# Refining a minibinder against a cyclic nucleotide-binding domain-containing protein

The target is a cyclic nucleotide-binding domain-containing protein from a Xanthomonadales bacterium.

Target sequence: MPYAPIDILKFLDGSHGFVRYSKGKEIFREGEPGDRMFVIVEGEVRLSINGQQLAVEYPGGIVGEMSLIEQADRSATASALTNCVLAPLDLAGFKNLVAREPQFAIQVMQVLSRRLRMANEVLNLY

Starting binder: DKESEQEFIQVFVGFYQLLKDYEKLGMEKNYEELKKAMKKEAKENPKYRKLYEKTMKKVGEIEKKAGSFEELRKKFKKAAKELIREFRQ

The two are predicted to dock like this:
């Protein structure tokens, strides 16, 4: 599912802050503490709860925002479906990015909207 | 039709959820820029134009009835609940 094209690299200022995950690696696990979110620069990330797929996030998408905003443990497991490049953002970074680039807030809204749709599909399978 | 109504409800609920996050994080001042960004995206992206215009129309109706950000959030919550209930009937 493509997002509106946003040049994420101009927000994130180069590659030295990026983190790489090989295909199959867990980025974070449900129940772990978390103090940052991740913006996906390259690759695809699967989110799951109790082994059930909730969503797949694509470049320009985000994962881990809820535990960052709520200052709470991870509510889902994030895993690399492909080799991934992610940009970590702590809370201050999130606030600053939203303030500098309001279109990033639209990207966040689109992610939240899409996840509501995917969660309904999973619930209907039960 | 039902698919377009479901998409509208999901975007509206996503918008509401982002407002809750803004309130929790003390980012109420960024709300005006969020609205501008939504309007810009509607103009520039034909895929989302009708959807975001409908969303922003509903948002505008609710805003006229709210005097504070807390009241705004509460009215958005009520509207989201009503939309979901009606869709499921």
């Amino acid at each position: 599912m493509p997002y509106a094209p946003i040049d994420i690299l101009k927000f994130l200022d180069g590659s030295h802050g990026f983190v790489r995950y090989s295909k199959g690696k867990e980025i974070f696990r449900e129940g772990e503490p978390g103090d940052r979110m991740f913006v996906i620069v390259e690759g695809e990330v699967r989110l799951s709860i109790n082994g059930q797929q909730l969503a797949v996030e694509y470049p320009g998408g985000i994962v881990g925002e809820m535990s960052l905003i709520e200052q709470a443990d991870r509510s889902a497991t994030a895993s690399a479906l492909t080799n991934c490049v992610l940009a970590p953002l702590d809370l201050a970074g999130f606030k600053n990015l939203v303030a500098r680039e309001p279109q990033f807030a639209i990207q966040v809204m689109q992610v939240l909207s899409r996840r509501l749709r995917m969660a309904n599909e999973v619930l209907n399978l039960y | 039709d039902k698919e377009s109504e479901q998409e509208f409800i999901q975007v509206f609920v996503g918008f509401y959820q982002l407002l809750k996050d803004y309130e929790k994080l003390g980012m109420e001042k960024n709300y005006e820029e969020l609205k501008k960004a939504m309007k810009k995206e509607a103009k520039e992206n034909p895929k989302y134009r009708k959807l975001y215009e409908k969303t922003m129309k509903k948002v505008g109706e609710i805003e006229k009835k709210a005097g504070s950000f807390e009241e705004l959030r509460k009215k958005f919550k009520k509207a989201a609940k009503e939309l979901i209930r009606e869709f499921r009937q």

All structures and outcomes here are computed predictions rather than measurements, and real binding may differ.

## The target surface around Pro102 and Met109

Put simply, L34N/M38I is predicted to make the binder stick far less tightly than the starting design, our first template. On binder helix 2, Leu34 rests against target Ala105, and Met38 against target Ile106 and Met109. The variant cannot be placed reliably. A polar amide and a shorter, branched side chain may suit this hydrophobic patch poorly, and either could be responsible.

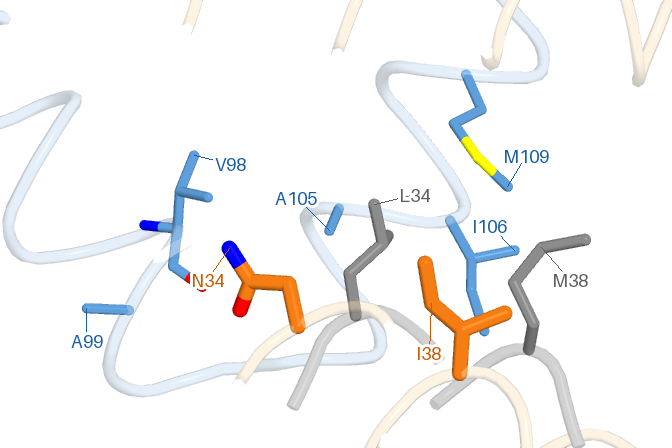
L34N/M38I near target Ala105, Ile106 and Met109, with old side chains gray, new ones orange and target residues blue. The close-ups each come from a single predicted structure, whose polar contacts are dashed; some don't hold up in repeat predictions, and the text doesn't count them.

The next trial evaluates E33F/R88A, and predicted binding is far weaker than the template's. Binder Glu33 leans on target Pro102, while binder Arg88 has no lasting partner. No dependable pose emerges, so the idea that an aromatic ring is too bulky beside the proline remains a guess.

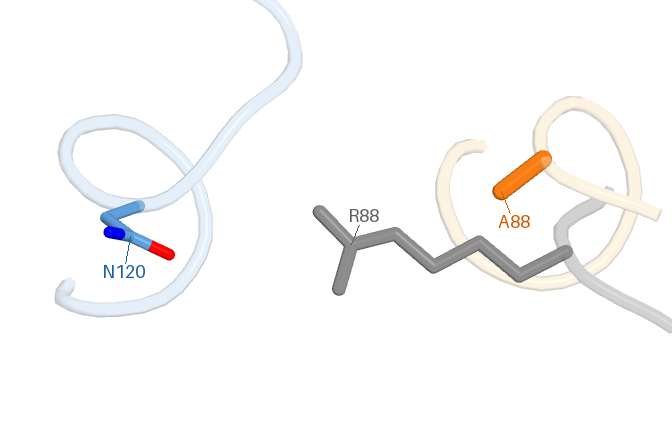
R88A, shown with target Asn120.

When introduced into the template, D21E/Y52R greatly impairs modelled binding. Binder Asp21 touches target Ile69 near the like charge of target Glu70, a mismatch that glutamate would preserve. Binder Tyr52 lies against target Met109 and hydrogen-bonds to target Gln110, and arginine may bring charge too close to that methionine. The variant's position is too uncertain to test either explanation.

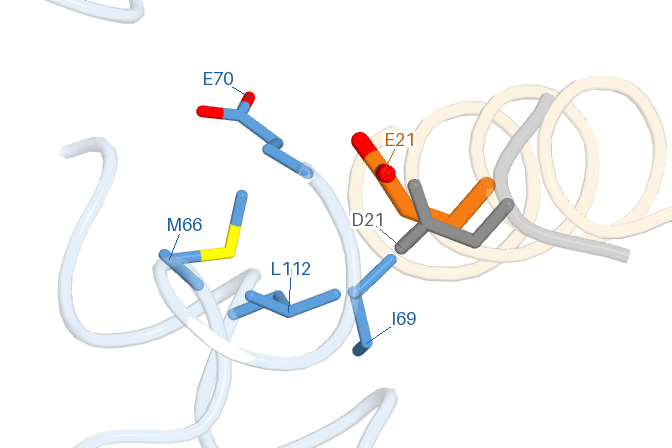
D21E, shown with target Ile69 and Glu70.

## Binder helices 1, 2 and 4

With Q6L/Q10K/I84V, the binder is expected to bind more tightly, and this becomes the template. Binder Lys10 keeps the backbone hydrogen bond to target Ser113 but leaves target Arg117, lying along Ser113 and Leu116 and bonding to the latter's backbone. Binder Val84 gains a contact with target Ala119, while binder Leu6 finds no steady partner and Leu34 loosens from target Ala105. Lysine's long aliphatic stem and terminal donor plausibly help, though the valine may contribute too.

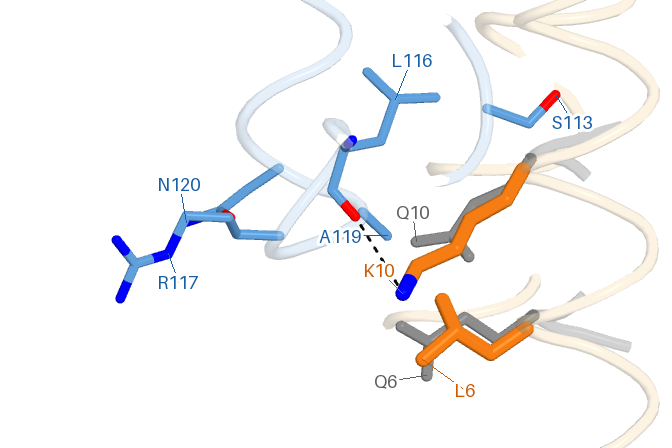
Q10K and Q6L, shown with target Ser113, Leu116 and Arg117.

L34I/E41G/Y48F makes the binder stick far less tightly in the prediction, with no settled pose. The original residues only graze the target: binder Leu34 at target Ala105 and Ile106, Glu41 at target Gln103, and Tyr48 at target Gln110. Such light contacts do not explain the loss, although glycine and a β-branched residue might destabilize helix 2.

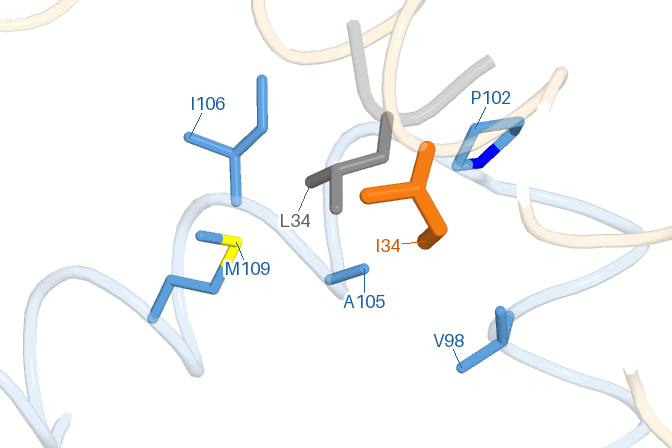
L34I, shown with target Ala105 and Ile106.

Evaluating K10T/G14I gives far weaker predicted binding and no trustworthy placement. Threonine is probably too short to reproduce binder Lys10's contacts with target Ser113 and Leu116. Binder Gly14 skims target Met109, Leu112 and Ser113, so isoleucine may also wedge the two helices apart.

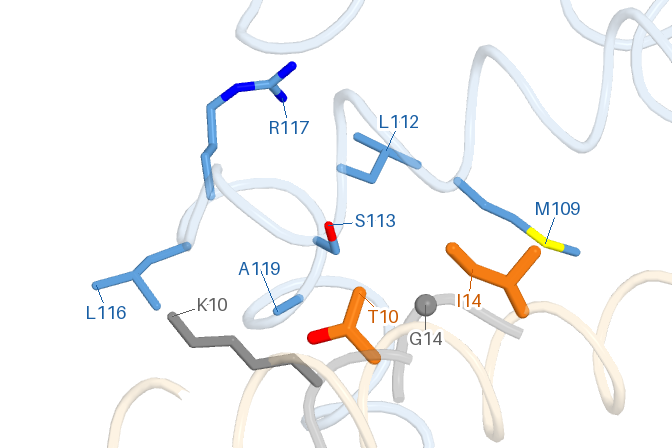
K10T/G14I, shown with target Met109, Leu112, Ser113 and Leu116.

Introducing N30D/E33G improves predicted binding, and both substitutions are carried forward. Binder Asn30 only brushes target Ala99, whereas Asp30 settles against target Val98. Binder Gly33 gives up most of the contact with target Pro102, while Leu34 regains target Ala105 and Lys24 loses its packing against target Glu70. Removing a side chain may let helix 2 seat better, but neither substitution is tested alone.

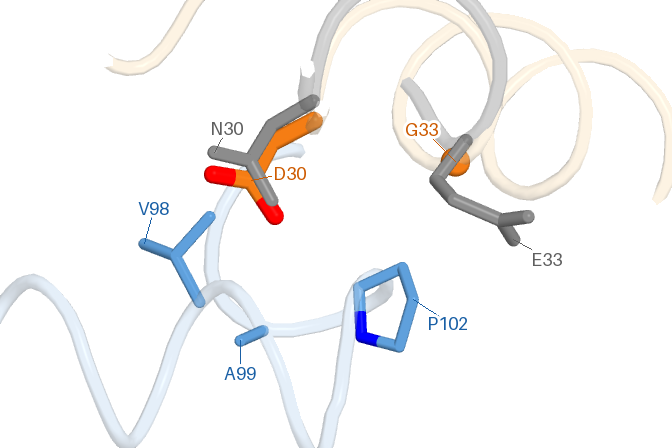
N30D/E33G, shown with target Val98, Ala99 and Pro102.

With K10R/Y16F/R88L, the binder is expected to bind about as tightly, so the template stays. Binder Arg10 keeps lysine's contacts and adds hydrogen bonds to the target backbone at Leu116 and Arg117. Binder Phe16 and Leu88 firm up glancing contacts with target Tyr126 and Asn120, respectively, and binder Gln17 bonds to that tyrosine. The extra contacts bring no clear gain, perhaps because the new hydrogen bonds merely replace bonds to water.

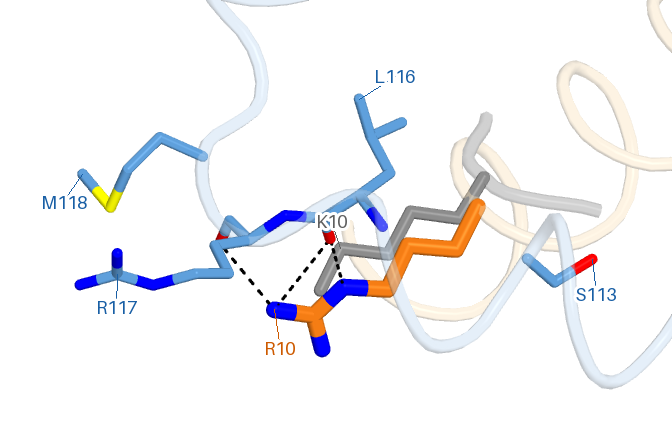
K10R, shown with target Ser113, Leu116 and Arg117.

K10Q/M27I/V84I is predicted to make the binder stick less tightly, and is not kept. Binder Met27 spans target Phe94, Lys95 and Val98, but the shorter Ile27 reaches only the lysine. The other two substitutions restore starting residues: binder Gln10 trades packing against target Ser113 and Leu116 for Arg117, and binder Ile84 trades target Ala119 for Tyr126. Helix 2 also loses packing at target Ala105 and Gln103. Methionine's reach may matter, though the reversions could share the blame.

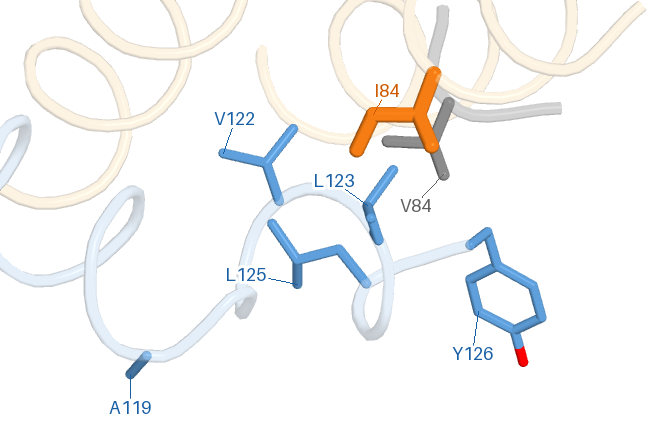
V84I, shown with target Ala119, Val122 and Tyr126.

## The target helix from Pro102 to Ser113

Evaluated next, D1S/G14A/Q17K gives stronger predicted binding and becomes the template. Binder Ala14 nestles against target Met109, Leu112 and Ser113, which glycine hardly reaches. Binder Ser1 has no steady contact and Lys17 only faint ones. Elsewhere, binder Lys24 gains a hydrogen bond to the target Glu70 backbone, while some contacts lapse, including binder Lys10's bond to target Ser113. The likeliest reading is that a methyl group fills a gap too small for isoleucine while also stabilizing the helix.

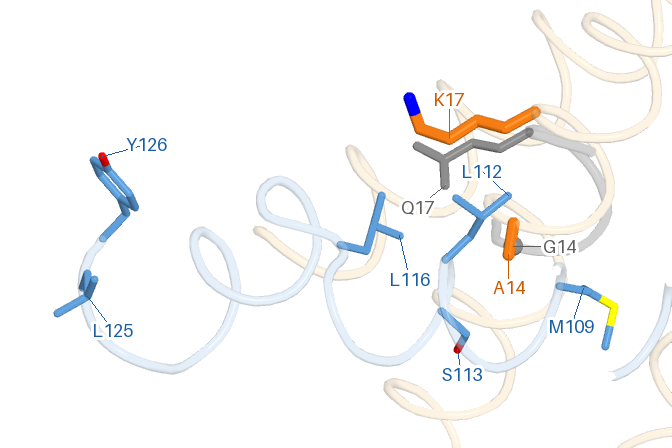
G14A and Q17K, shown with target Met109, Leu112, Ser113 and Leu116.

When introduced, A37R/R88Q has essentially no effect on modelled binding, and the template stands. Binder Arg37 touches target Pro102, Gln103 and Ile106 just as alanine does, suggesting room for a longer side chain, and binder position 88 remains peripheral. Gains elsewhere, such as binder Lys17 against target Leu112, may offset lost hydrogen bonds to target Glu70 and Lys95.

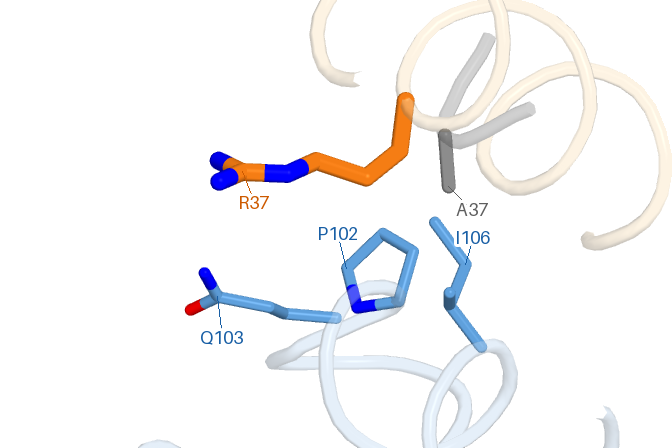
A37R, shown with target Pro102, Gln103 and Ile106.

## The target's Glu70 edge and Met109 patch

With D21A/L25F, the binder is expected to bind more tightly, giving a new template. Binder Ala21 retains little contact with target Ile69 but removes the negative charge beside target Glu70, which now forms a salt bridge with binder Lys17. Binder Phe25 keeps leucine's contacts with target Leu91 and Lys95 and exchanges target Ile69 for Gln71. Binder Lys24 shifts its hydrogen bond to that glutamine, and Tyr22 meets target Phe94. Relief of repulsion and the broader aromatic surface could both contribute.

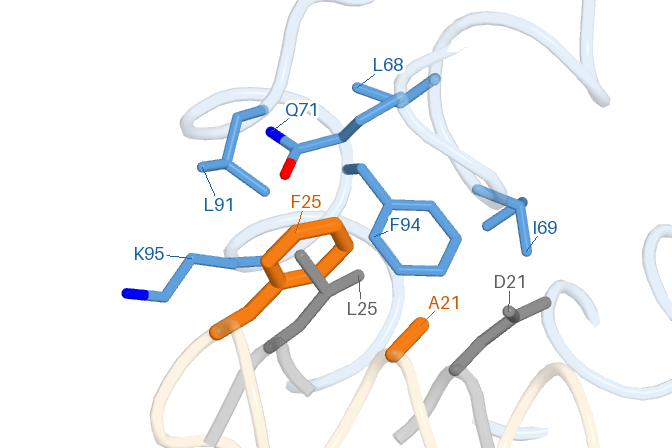
D21A/L25F, shown with target Ile69, Gln71, Leu91 and Lys95.

In plain terms, K17R/K20A/L34P is predicted to make the binder stick far less tightly. Binder Arg17 keeps the salt bridge to target Glu70 and moves from target Leu116 to Glu121 and Leu125, while binder Ala20 loses only a faint contact with Glu70. Binder Pro34 still touches target Ala105. These contacts hardly explain so large a drop, but proline lacks a backbone amide hydrogen and may well distort helix 2.

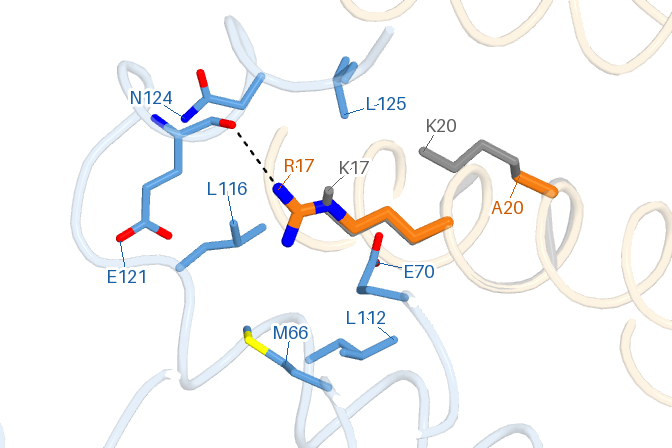
K17R and K20A, shown with target Glu70, Glu121 and Leu125.

On evaluation, F15W/Y52E binds about as strongly as the template in the model and is not adopted. Binder Phe15 and Tyr52 both press against target Met109, whereas Trp15 only grazes it and Glu52 leaves it. Glutamate preserves the hydrogen bond to target Gln110, however, and binder Glu41 adds another, which may compensate. Position 52 evidently need not be aromatic in this setting.

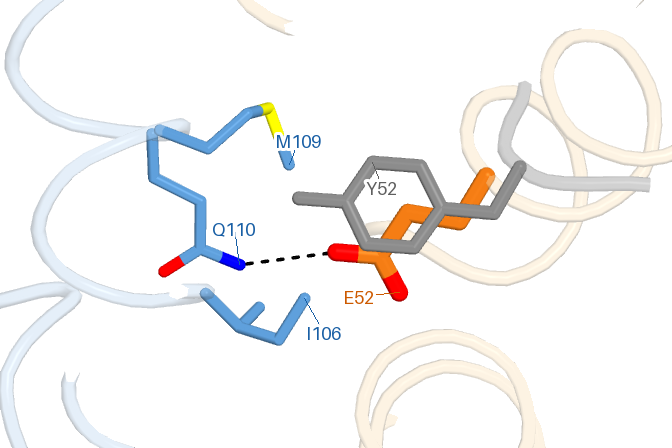
Y52E, shown with target Ile106, Met109 and Gln110.

Introducing V11Y/K24H/G33V leaves predicted binding about the same, so the template is retained. Binder Tyr11 stays on target Met109 and adds a backbone hydrogen bond to target Ser113. Binder His24 touches target Gln71 without lysine's hydrogen bond, and Val33 restores packing against target Pro102. Glycine therefore seems dispensable at position 33, where a modest side chain fits.

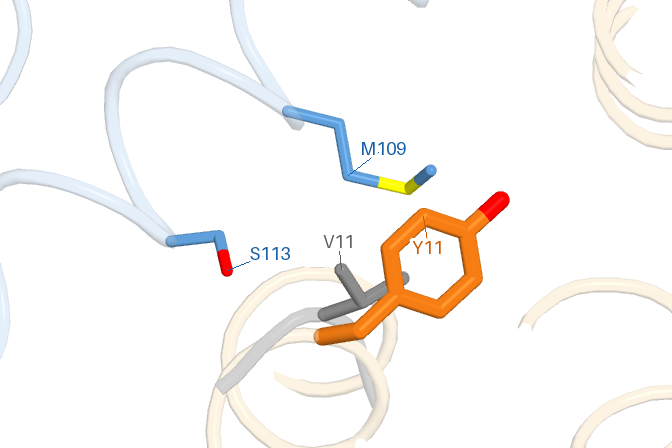
V11Y, shown with target Met109 and Ser113.

With F15L/K17L/R88E, the binder is expected to bind far less tightly, and its position becomes uncertain. Leucine cannot make binder Lys17's salt bridge to target Glu70, and may cover target Met109 less well than binder Phe15. Glutamate reverses the charge of binder Arg88, which now rests on target Val122. Any of these might contribute, although earlier templates manage with Gln17 and no salt bridge there.

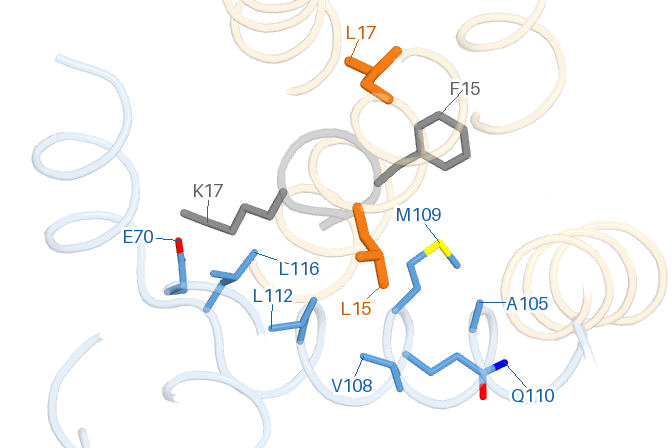
K17L and F15L, laid onto the template's pose, with target Glu70, Met109 and Leu116.

## The whole interface

The best design is the template established by D21A/L25F. It carries D1S/Q6L/Q10K/G14A/Q17K/D21A/L25F/N30D/E33G/I84V, has a confidently modelled interface, and is predicted to bind far better than the start.

Final sequence: SKESELEFIKVFVAFYKLLKAYEKFGMEKDYEGLKKAMKKEAKENPKYRKLYEKTMKKVGEIEKKAGSFEELRKKFKKAAKELVREFRQ

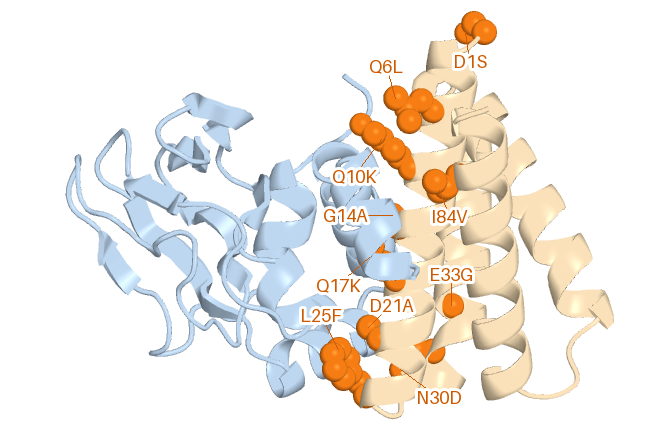
The final complex, with the target pale blue, the binder pale orange and side chains that differ from the start as orange spheres.

The predictions favor a largely hydrophobic face over target Ile106, Met109 and Leu112, supplied by binder Val11, Phe15, Leu18, Met38 and a small Ala14. Around it, they favor binder Leu34 against target Ala105, a long, flexible Met27 across target Phe94, Lys95 and Val98, and an aromatic Phe25 by target Leu91. Binder Val84 extends the nonpolar contact to target Met118 and Val122.

At the polar margins, the favored binder has a neutral residue at 21 and lysine at 17 beside target Glu70, and a hydrogen-bonding tyrosine or glutamate at 52 for target Gln110. Since substitutions always come in groups, each preference is an inference. With that caution, the predictions argue against bulk at binder position 14, an aromatic ring at 33, an acid at 21, arginine at 52, and replacing Leu34, all of whose tested substitutes accompany large predicted losses.